Interviewer: The target is a pyrimidine/purine nucleoside phosphorylase from Massilia: MGNSQFDHVSVTKKANIYFDGKCISHNLVFPDQTRKTLGVIMPGTLTFGTDTPEVMEIVQGKCRARIGPDGEWKTYEGGQQFRVPGQSSFEIEVSEPVHYVCHFSNQ

The starting binder is a nanobody: QVQLVETGGGLVQAGGSLRLSCAASGRSLSNLIMAWFRQAPGTEREFVALITRRGYAHYADSVKGRFVISRDNDKNMAYLQMNSLKSEDTAIYYCGAWEVDGGWYPLDPNANYYWGQGTQVTVSS

Computed backbone of the complex, before any changes:
């Protein structure tokens, strides 16, 4: 369970922009050098490939997601999270704008 | 900026092989996801294969077992070895690159990858 805010972080000014702006995030670097992203996904259905393992924390919003094209859809809202393996993909169907934090496994 | 130029397309008989090359300039490939997409006339562009920075490959089901994607970061090149070609593989093949700053890469043919101009592959029966 995290705070409503992060303190003492470096924020990369250049945003990550996916799908012509339907998903936008910023990279955060913490004092211990761990990295997270903080972002928003607007309503729609998007598929992302993953490089390293991660935990998707849903801060606010409503969505459902599945891991890989054959995965089972599961519903998530604020306060919930799900794990995505590295070298994989997930599809996310957003019904209310999702505010998220992505936590990478090697922190 | 990165510029991508595909080569290696052409006419080939069904059952044959081709090797596509994608030469990158302007920056190093070492921090880029490299991908191949294709588009046949009258269809949407579709995902073919993708290779991560660390060398893991993803393939569309339609090409799995027949195509091999690879990369050579020292030469700033990506490759697609296409074996056992079928007539349905006829398409323009596009090399794409994605900068992995946010940990994700879009598996969407309409995503804003850096794109090459494409190379035609025609498989005759």

Where do they meet?

Designer: On a patch of target strands and loops. With sequential numbering, not an antibody scheme, the binder's CDR3 sets W104 among target residues including Y18, F48 and F90, and pairs the backbone of Y105 with target G49. CDR2 reaches target D51 and Q87. All structures and binding changes here reflect a model's assessment of each variant, not measurements.

Interviewer: Does Y56→T/D101→S bind better or worse than the starting design?

Designer: Neither; it is predicted to be about the same, so the start remains the incumbent, our best so far. In CDR2, T56 replaces tyrosine's packing against target Q87 with a hydrogen bond. In CDR3, S101 keeps the backbone hydrogen bond to target N27 and adds a bond to N16, without apparent benefit.

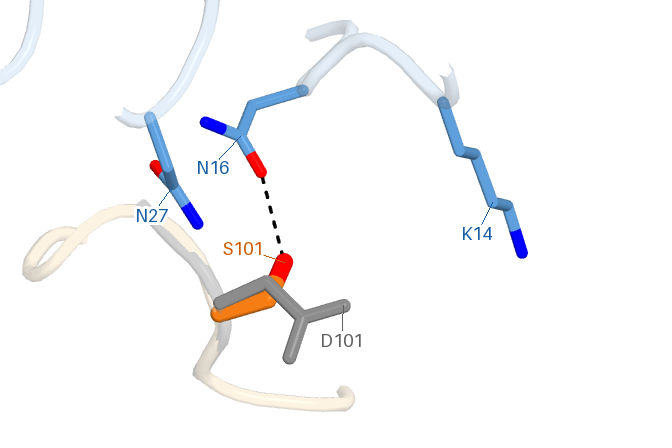
D101→S near target K14, N16 and N27, with the old side chain gray, the new one orange and target residues blue. In every panel, a dashed line is a polar contact in that particular model; the text follows the consensus of the predictions, so the two can differ.

Interviewer: Can Y56→K out-bind the incumbent?

Designer: No, the prediction is a tie. Lysine lies against target Q87 as tyrosine does and also bonds to its backbone, while binder G103 gains a backbone pairing with target D51. The ring seems dispensable in this setting, but the incumbent stays.

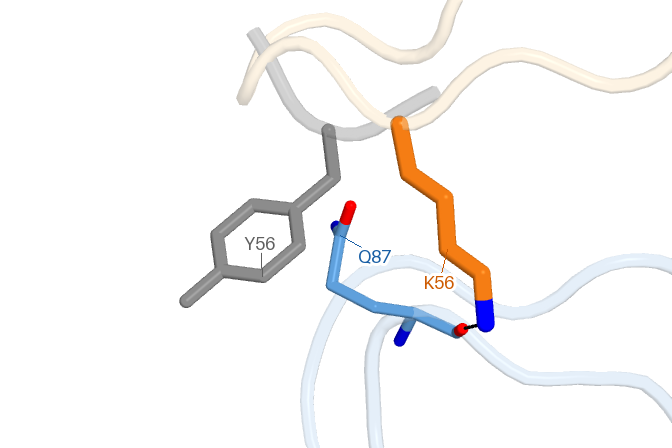
Y56→K beside target Q87.

Interviewer: Would V100→Y be a stronger or weaker candidate?

Designer: Neither; it looks equivalent in the model and is not kept. The CDR3 valine only grazes target D51, whereas tyrosine rests against it. Binder W104 gains a backbone hydrogen bond to target Y18 as binder D101 loses its own to N27, so the changes may cancel.

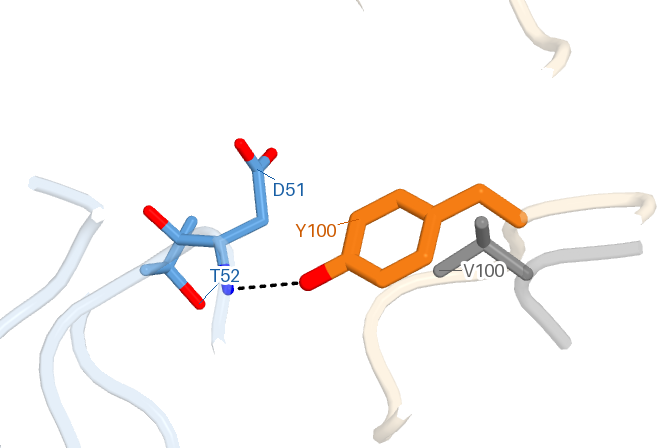
V100→Y beside target D51 and T52.

Interviewer: Is R53→N neutral for binding?

Designer: Yes, it is predicted to be, and the incumbent holds. Asparagine gives up the CDR2 arginine's salt bridge with target D51, and binder T52 loses its hydrogen bond to target Q87. That suggests these polar links contribute little, perhaps because water competes for them.

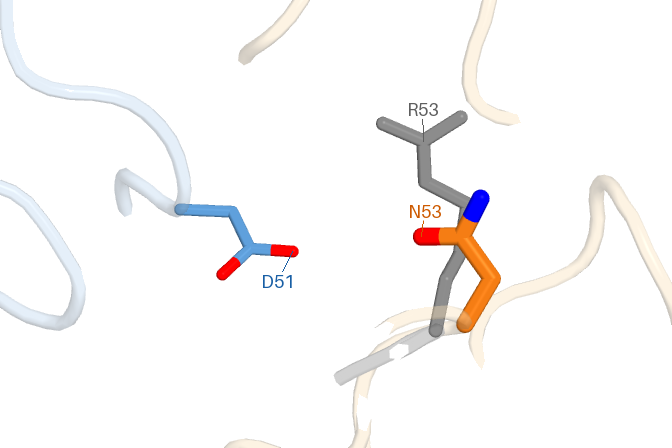
R53→N beside target D51.

Interviewer: Would E99→Y/W104→T/A111→G make the binder better?

Designer: Probably, yes. Predicted binding improves, and this CDR3 mutant becomes the incumbent. T104 gives up most of tryptophan's broad packing but still meets target F48 and E54 and hydrogen-bonds to E54. Binder W98 leaves target Y18, while binder V100, G102 and G103 engage target D51. The smaller residue may let the loop settle differently. Positions 99 and 111 make no lasting contact before or after, yet no single mutation can be credited.

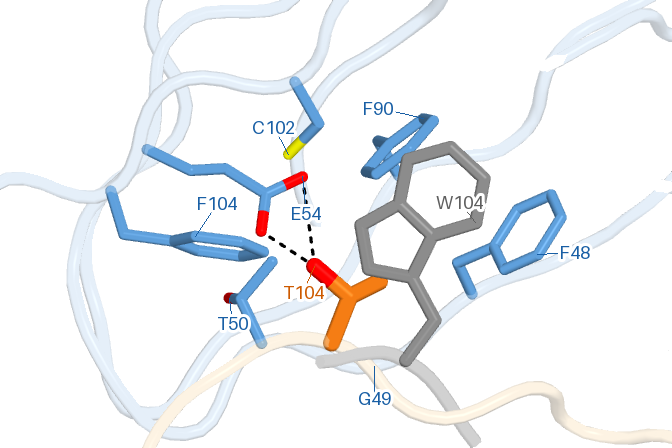
W104→T among target F48, E54, F90, C102 and F104.

Interviewer: With those carried forward, does L107→I bind better or worse?

Designer: Better; modelled binding improves, making this the new incumbent. Both residues pair their backbone with target T47 and lean against it, but isoleucine also reaches target F48. Branching near the backbone favors an extended chain, which plausibly suits this stretch of CDR3 alongside a target strand.

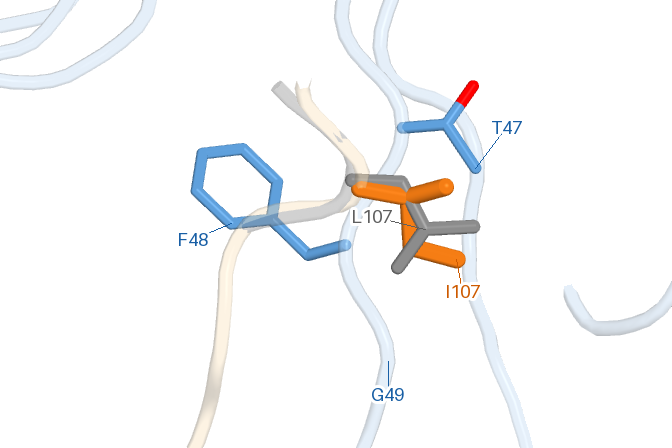
L107→I along target T47, F48 and G49.

Interviewer: Can P109→Y/N112→D out-bind that design?

Designer: No, it falls short in the prediction. Neither CDR3 position holds on to the target, before or after. Elsewhere, the binder's framework D61 loses a salt bridge with target R66, and binder T104 and Y105 lose packing against target E54 and D51, respectively. The effect seems indirect, possibly through loop shape.

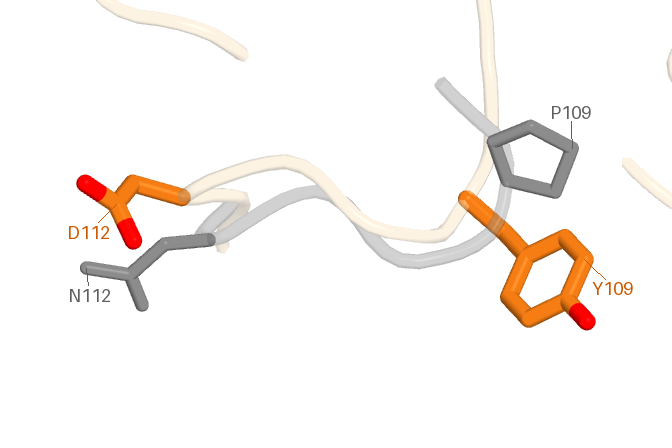
P109→Y/N112→D, with no target residue close enough to draw.

Interviewer: Would H58→T/V100→R be a stronger or weaker candidate?

Designer: Much weaker, the model suggests. In CDR2, histidine rests on target S88, while threonine only brushes S89. R100 might seem a natural partner for target D51, but it forms no salt bridge and forfeits valine's packing there. Binder Y105 also loses touch with D51. Either mutation could be responsible.

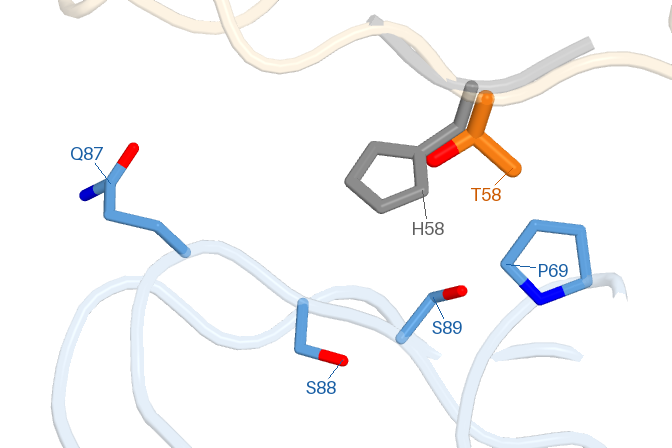
H58→T near target P69, Q87, S88 and S89.

Interviewer: Is Y105→S/I107→V a neutral change?

Designer: No, it is predicted to be very detrimental. V107 retains isoleucine's contacts with target T47 and F48. S105 keeps the backbone pairing with target G49 but loses the ring's packing across G49, T50 and D51. That points toward the serine, although this pair cannot separate the two.

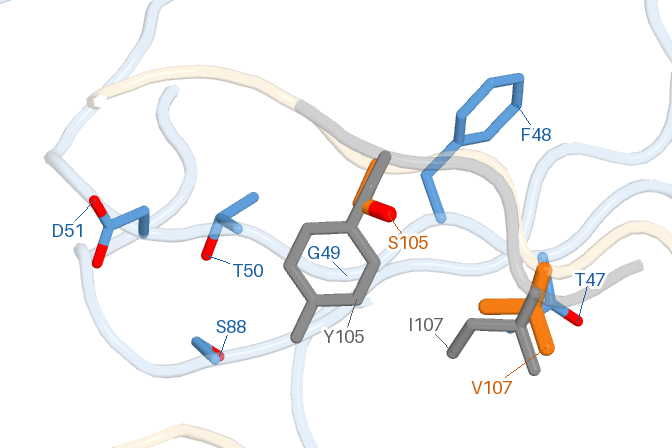
Y105→S/I107→V along target T47 through D51.

Interviewer: Would P106→A/N112→D make the binder better?

Designer: Probably, yes; computed binding improves, and both mutations join the incumbent. Alanine touches target Y18, F19 and F48 just as proline does, and position 112 still has no steady partner. Binder Y56 gains packing with target S88 and a hydrogen bond to S89, while binder Y105 loses target D51. Removing proline's constraint may ease the neighboring backbone pairings, but neither mutation is isolated.

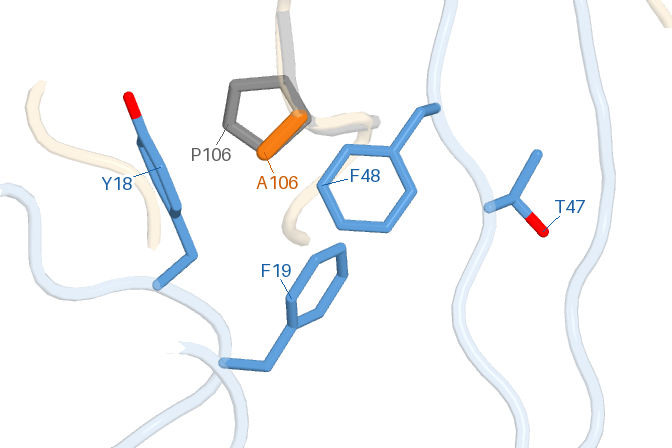
P106→A beside target Y18, F19, T47 and F48.

Interviewer: Suppose I'm considering Y105→S alone. Does it bind better or worse than this incumbent?

Designer: Far worse; predicted binding drops sharply. The backbone bond to target G49 survives, but packing against G49 and T50 disappears, as does binder G103's hydrogen bond to target T52. Backbone pairing apparently needs the support of a side chain covering the strand.

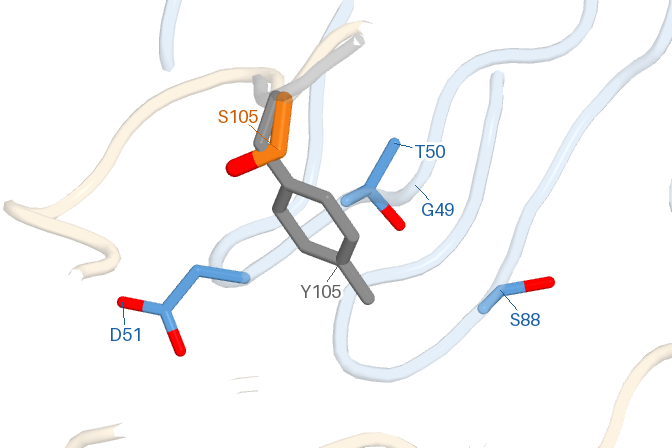
Y105→S near target G49, T50, D51 and S88.

Interviewer: Can N31→S/L32→Y/A106→V out-bind the incumbent?

Designer: No, it is predicted to fall far short. The CDR1 positions, 31 and 32, have no stable target contact in either form. V106 still meets target Y18, F19 and F48, while binder Y56 loses target S88 and S89. Valine may crowd the aromatic patch, though indirect harm from CDR1 remains possible.

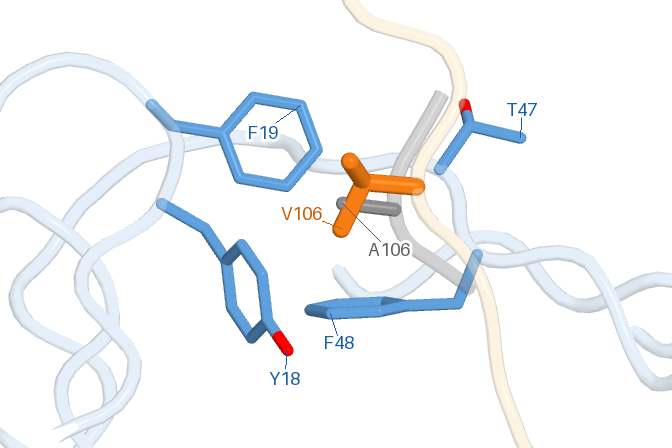
A106→V beside target Y18, F19, T47 and F48.

Interviewer: Would A106→N be stronger or weaker?

Designer: Much weaker, by the prediction. Asparagine touches the same target aromatics as alanine, and binder Y56 loses its bond to target S89. Those contacts hardly explain so large a drop. My inference is that a larger, polar amide fits poorly against rings that accommodate a methyl group.

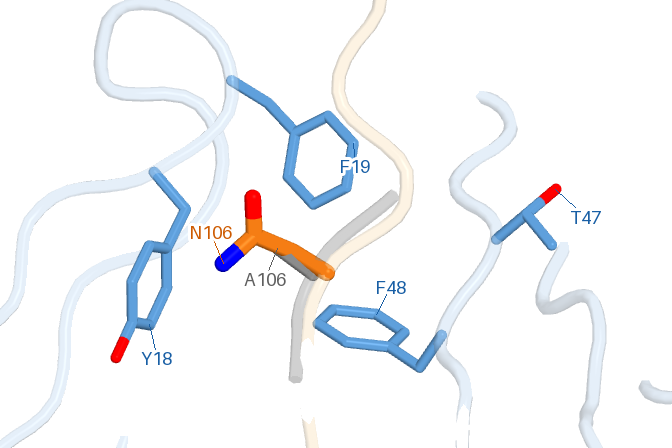
A106→N beside target Y18, F19, T47 and F48.

Interviewer: Is V100→L/T104→V/D108→L neutral?

Designer: No, it is detrimental in the model, and the binder shifts position. L100 still meets target D51. V104, lacking threonine's hydroxyl, loses the hydrogen bond to target E54 and the packing with F48 and E54. L108 loses aspartate's hold on target F19, including a bond to its backbone. Binder I33 and F37 find new contacts, but the missing polar bonds may be what keeps CDR3 aligned.

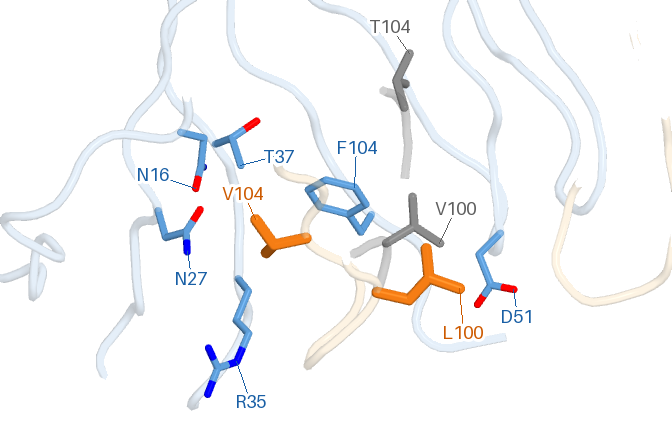
V100→L/T104→V near target N16, R35, T37, D51 and F104, with the old binder laid onto the new pose.

Interviewer: Would Y105→G make the binder better?

Designer: Probably not; predicted binding looks far worse. Like serine, glycine preserves the backbone pairing with target G49 but cannot cover G49 and T50. Binder G103 again loses its bond to target T52. New CDR2 contacts with target Q87 evidently do not compensate.

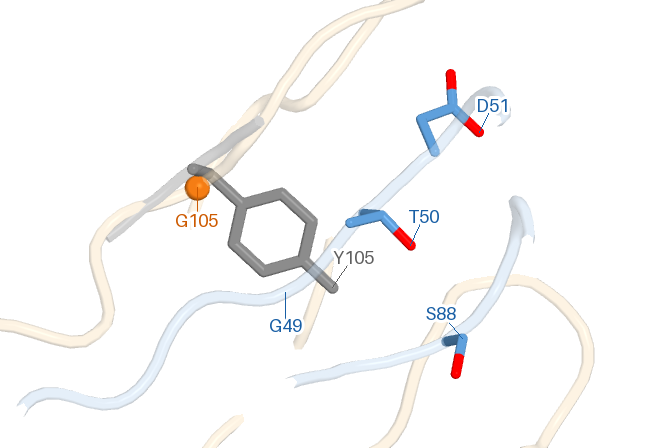
Y105→G near target G49, T50, D51 and S88.

Interviewer: Does N110→V bind better or worse?

Designer: Worse; computed binding drops. The CDR3 asparagine only skims target D20, and valine has no steady contact. Binder Y56 loses its bond to target S89, although framework K64 gains a salt bridge with target D70. These mixed changes offer no clear explanation.

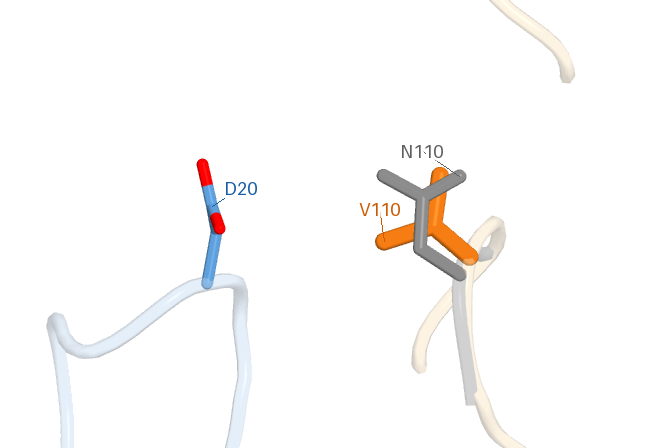
N110→V near target D20.

Interviewer: Can I107→F/D108→N out-bind the incumbent?

Designer: No, it falls far short in the model. F107 loses the backbone pairing with target T47 and the packing against T47 and F48, merely grazing F19. N108 bonds to the backbone of target I17 instead of F19. The bulky ring may pull this segment off the strand, though losing aspartate's charge could also matter.

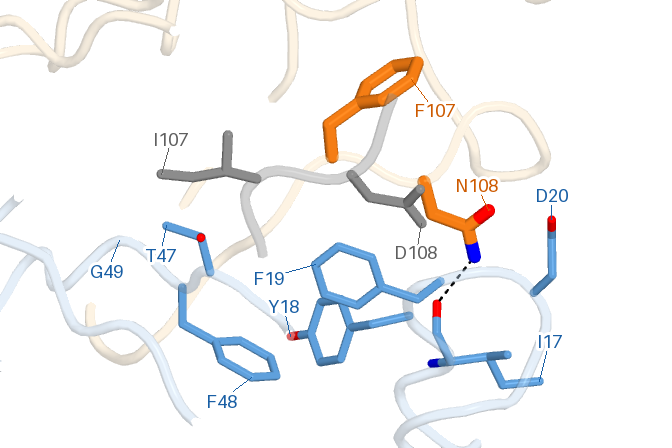
I107→F/D108→N near target I17, F19, T47 and F48.

Interviewer: Would V100→I/Y105→W be a stronger or weaker candidate?

Designer: Far weaker, it seems from the prediction. I100 keeps the contact with target D51, and W105 keeps those with target G49 and T50. Farther away, binder H58 stops packing against target S89, and binder K64 trades its bond to target P69 for a salt bridge with D70. The local contacts do not explain the drop; extra bulk may disturb how the binder sits.

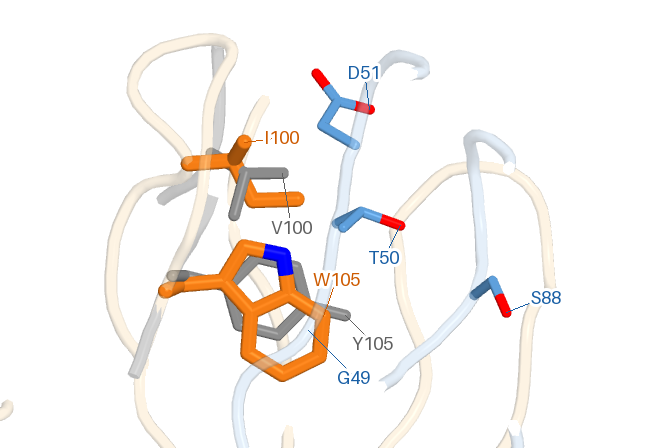
V100→I/Y105→W near target G49, T50, D51 and S88.

Interviewer: Is R54→Y neutral for binding?

Designer: Yes, it is predicted to be, so the incumbent stays. Tyrosine lies against target Q87 as the CDR2 arginine does. Binder T52 gains packing there, and binder Y56 loses its bond to target S89. Neither that bond nor the arginine's charge seems essential.

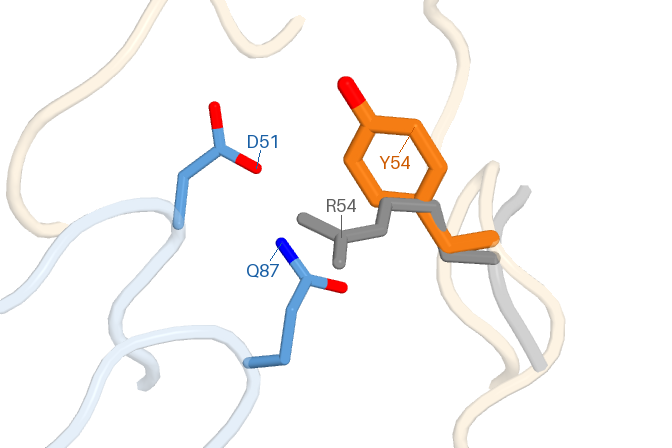
R54→Y near target D51 and Q87.

Interviewer: Which design comes out best overall?

Designer: The one carrying E99→Y/W104→T/P106→A/L107→I/A111→G/N112→D, all in CDR3. It is predicted to bind far better than the start, with a confidently modelled interface: QVQLVETGGGLVQAGGSLRLSCAASGRSLSNLIMAWFRQAPGTEREFVALITRRGYAHYADSVKGRFVISRDNDKNMAYLQMNSLKSEDTAIYYCGAWYVDGGTYAIDPNGDYYWGQGTQVTVSS

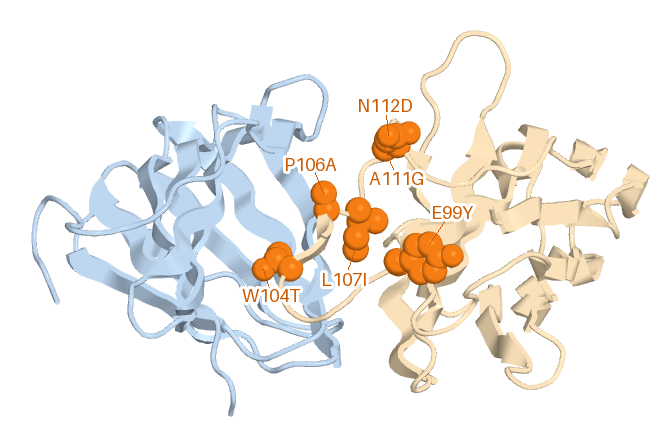
The whole final complex, with the target pale blue, the binder pale orange and side chains that differ from the start as orange spheres.

Interviewer: What does this target want from a binder?

Designer: The predictions favor a CDR3 running along the target strand, with binder 105 and 107 pairing their backbones with target G49 and T47. They favor tyrosine at 105 to cover target G49 and T50, a small nonpolar alanine at 106 against target Y18, F19 and F48, and isoleucine at 107 to reach F48. Polar residues flank that core: binder T104 bonds to target E54, and binder D108 to the backbone of target F19. Binder V100, G102 and G103 hold target D51. CDR2 adds support along target Q87 to S89, and appears tolerant at 53, 54 and 56 in the designs where they vary.

The predictions argue most directly against serine or glycine at binder 105, asparagine at 106 and valine at 110. Mutants with more bulk at 105 to 107, or with nonpolar residues at 104 and 108 together, also fare worse, though each carries other mutations. Extra contacts alone do not ensure better predicted binding; a close fit along the strand seems to matter more.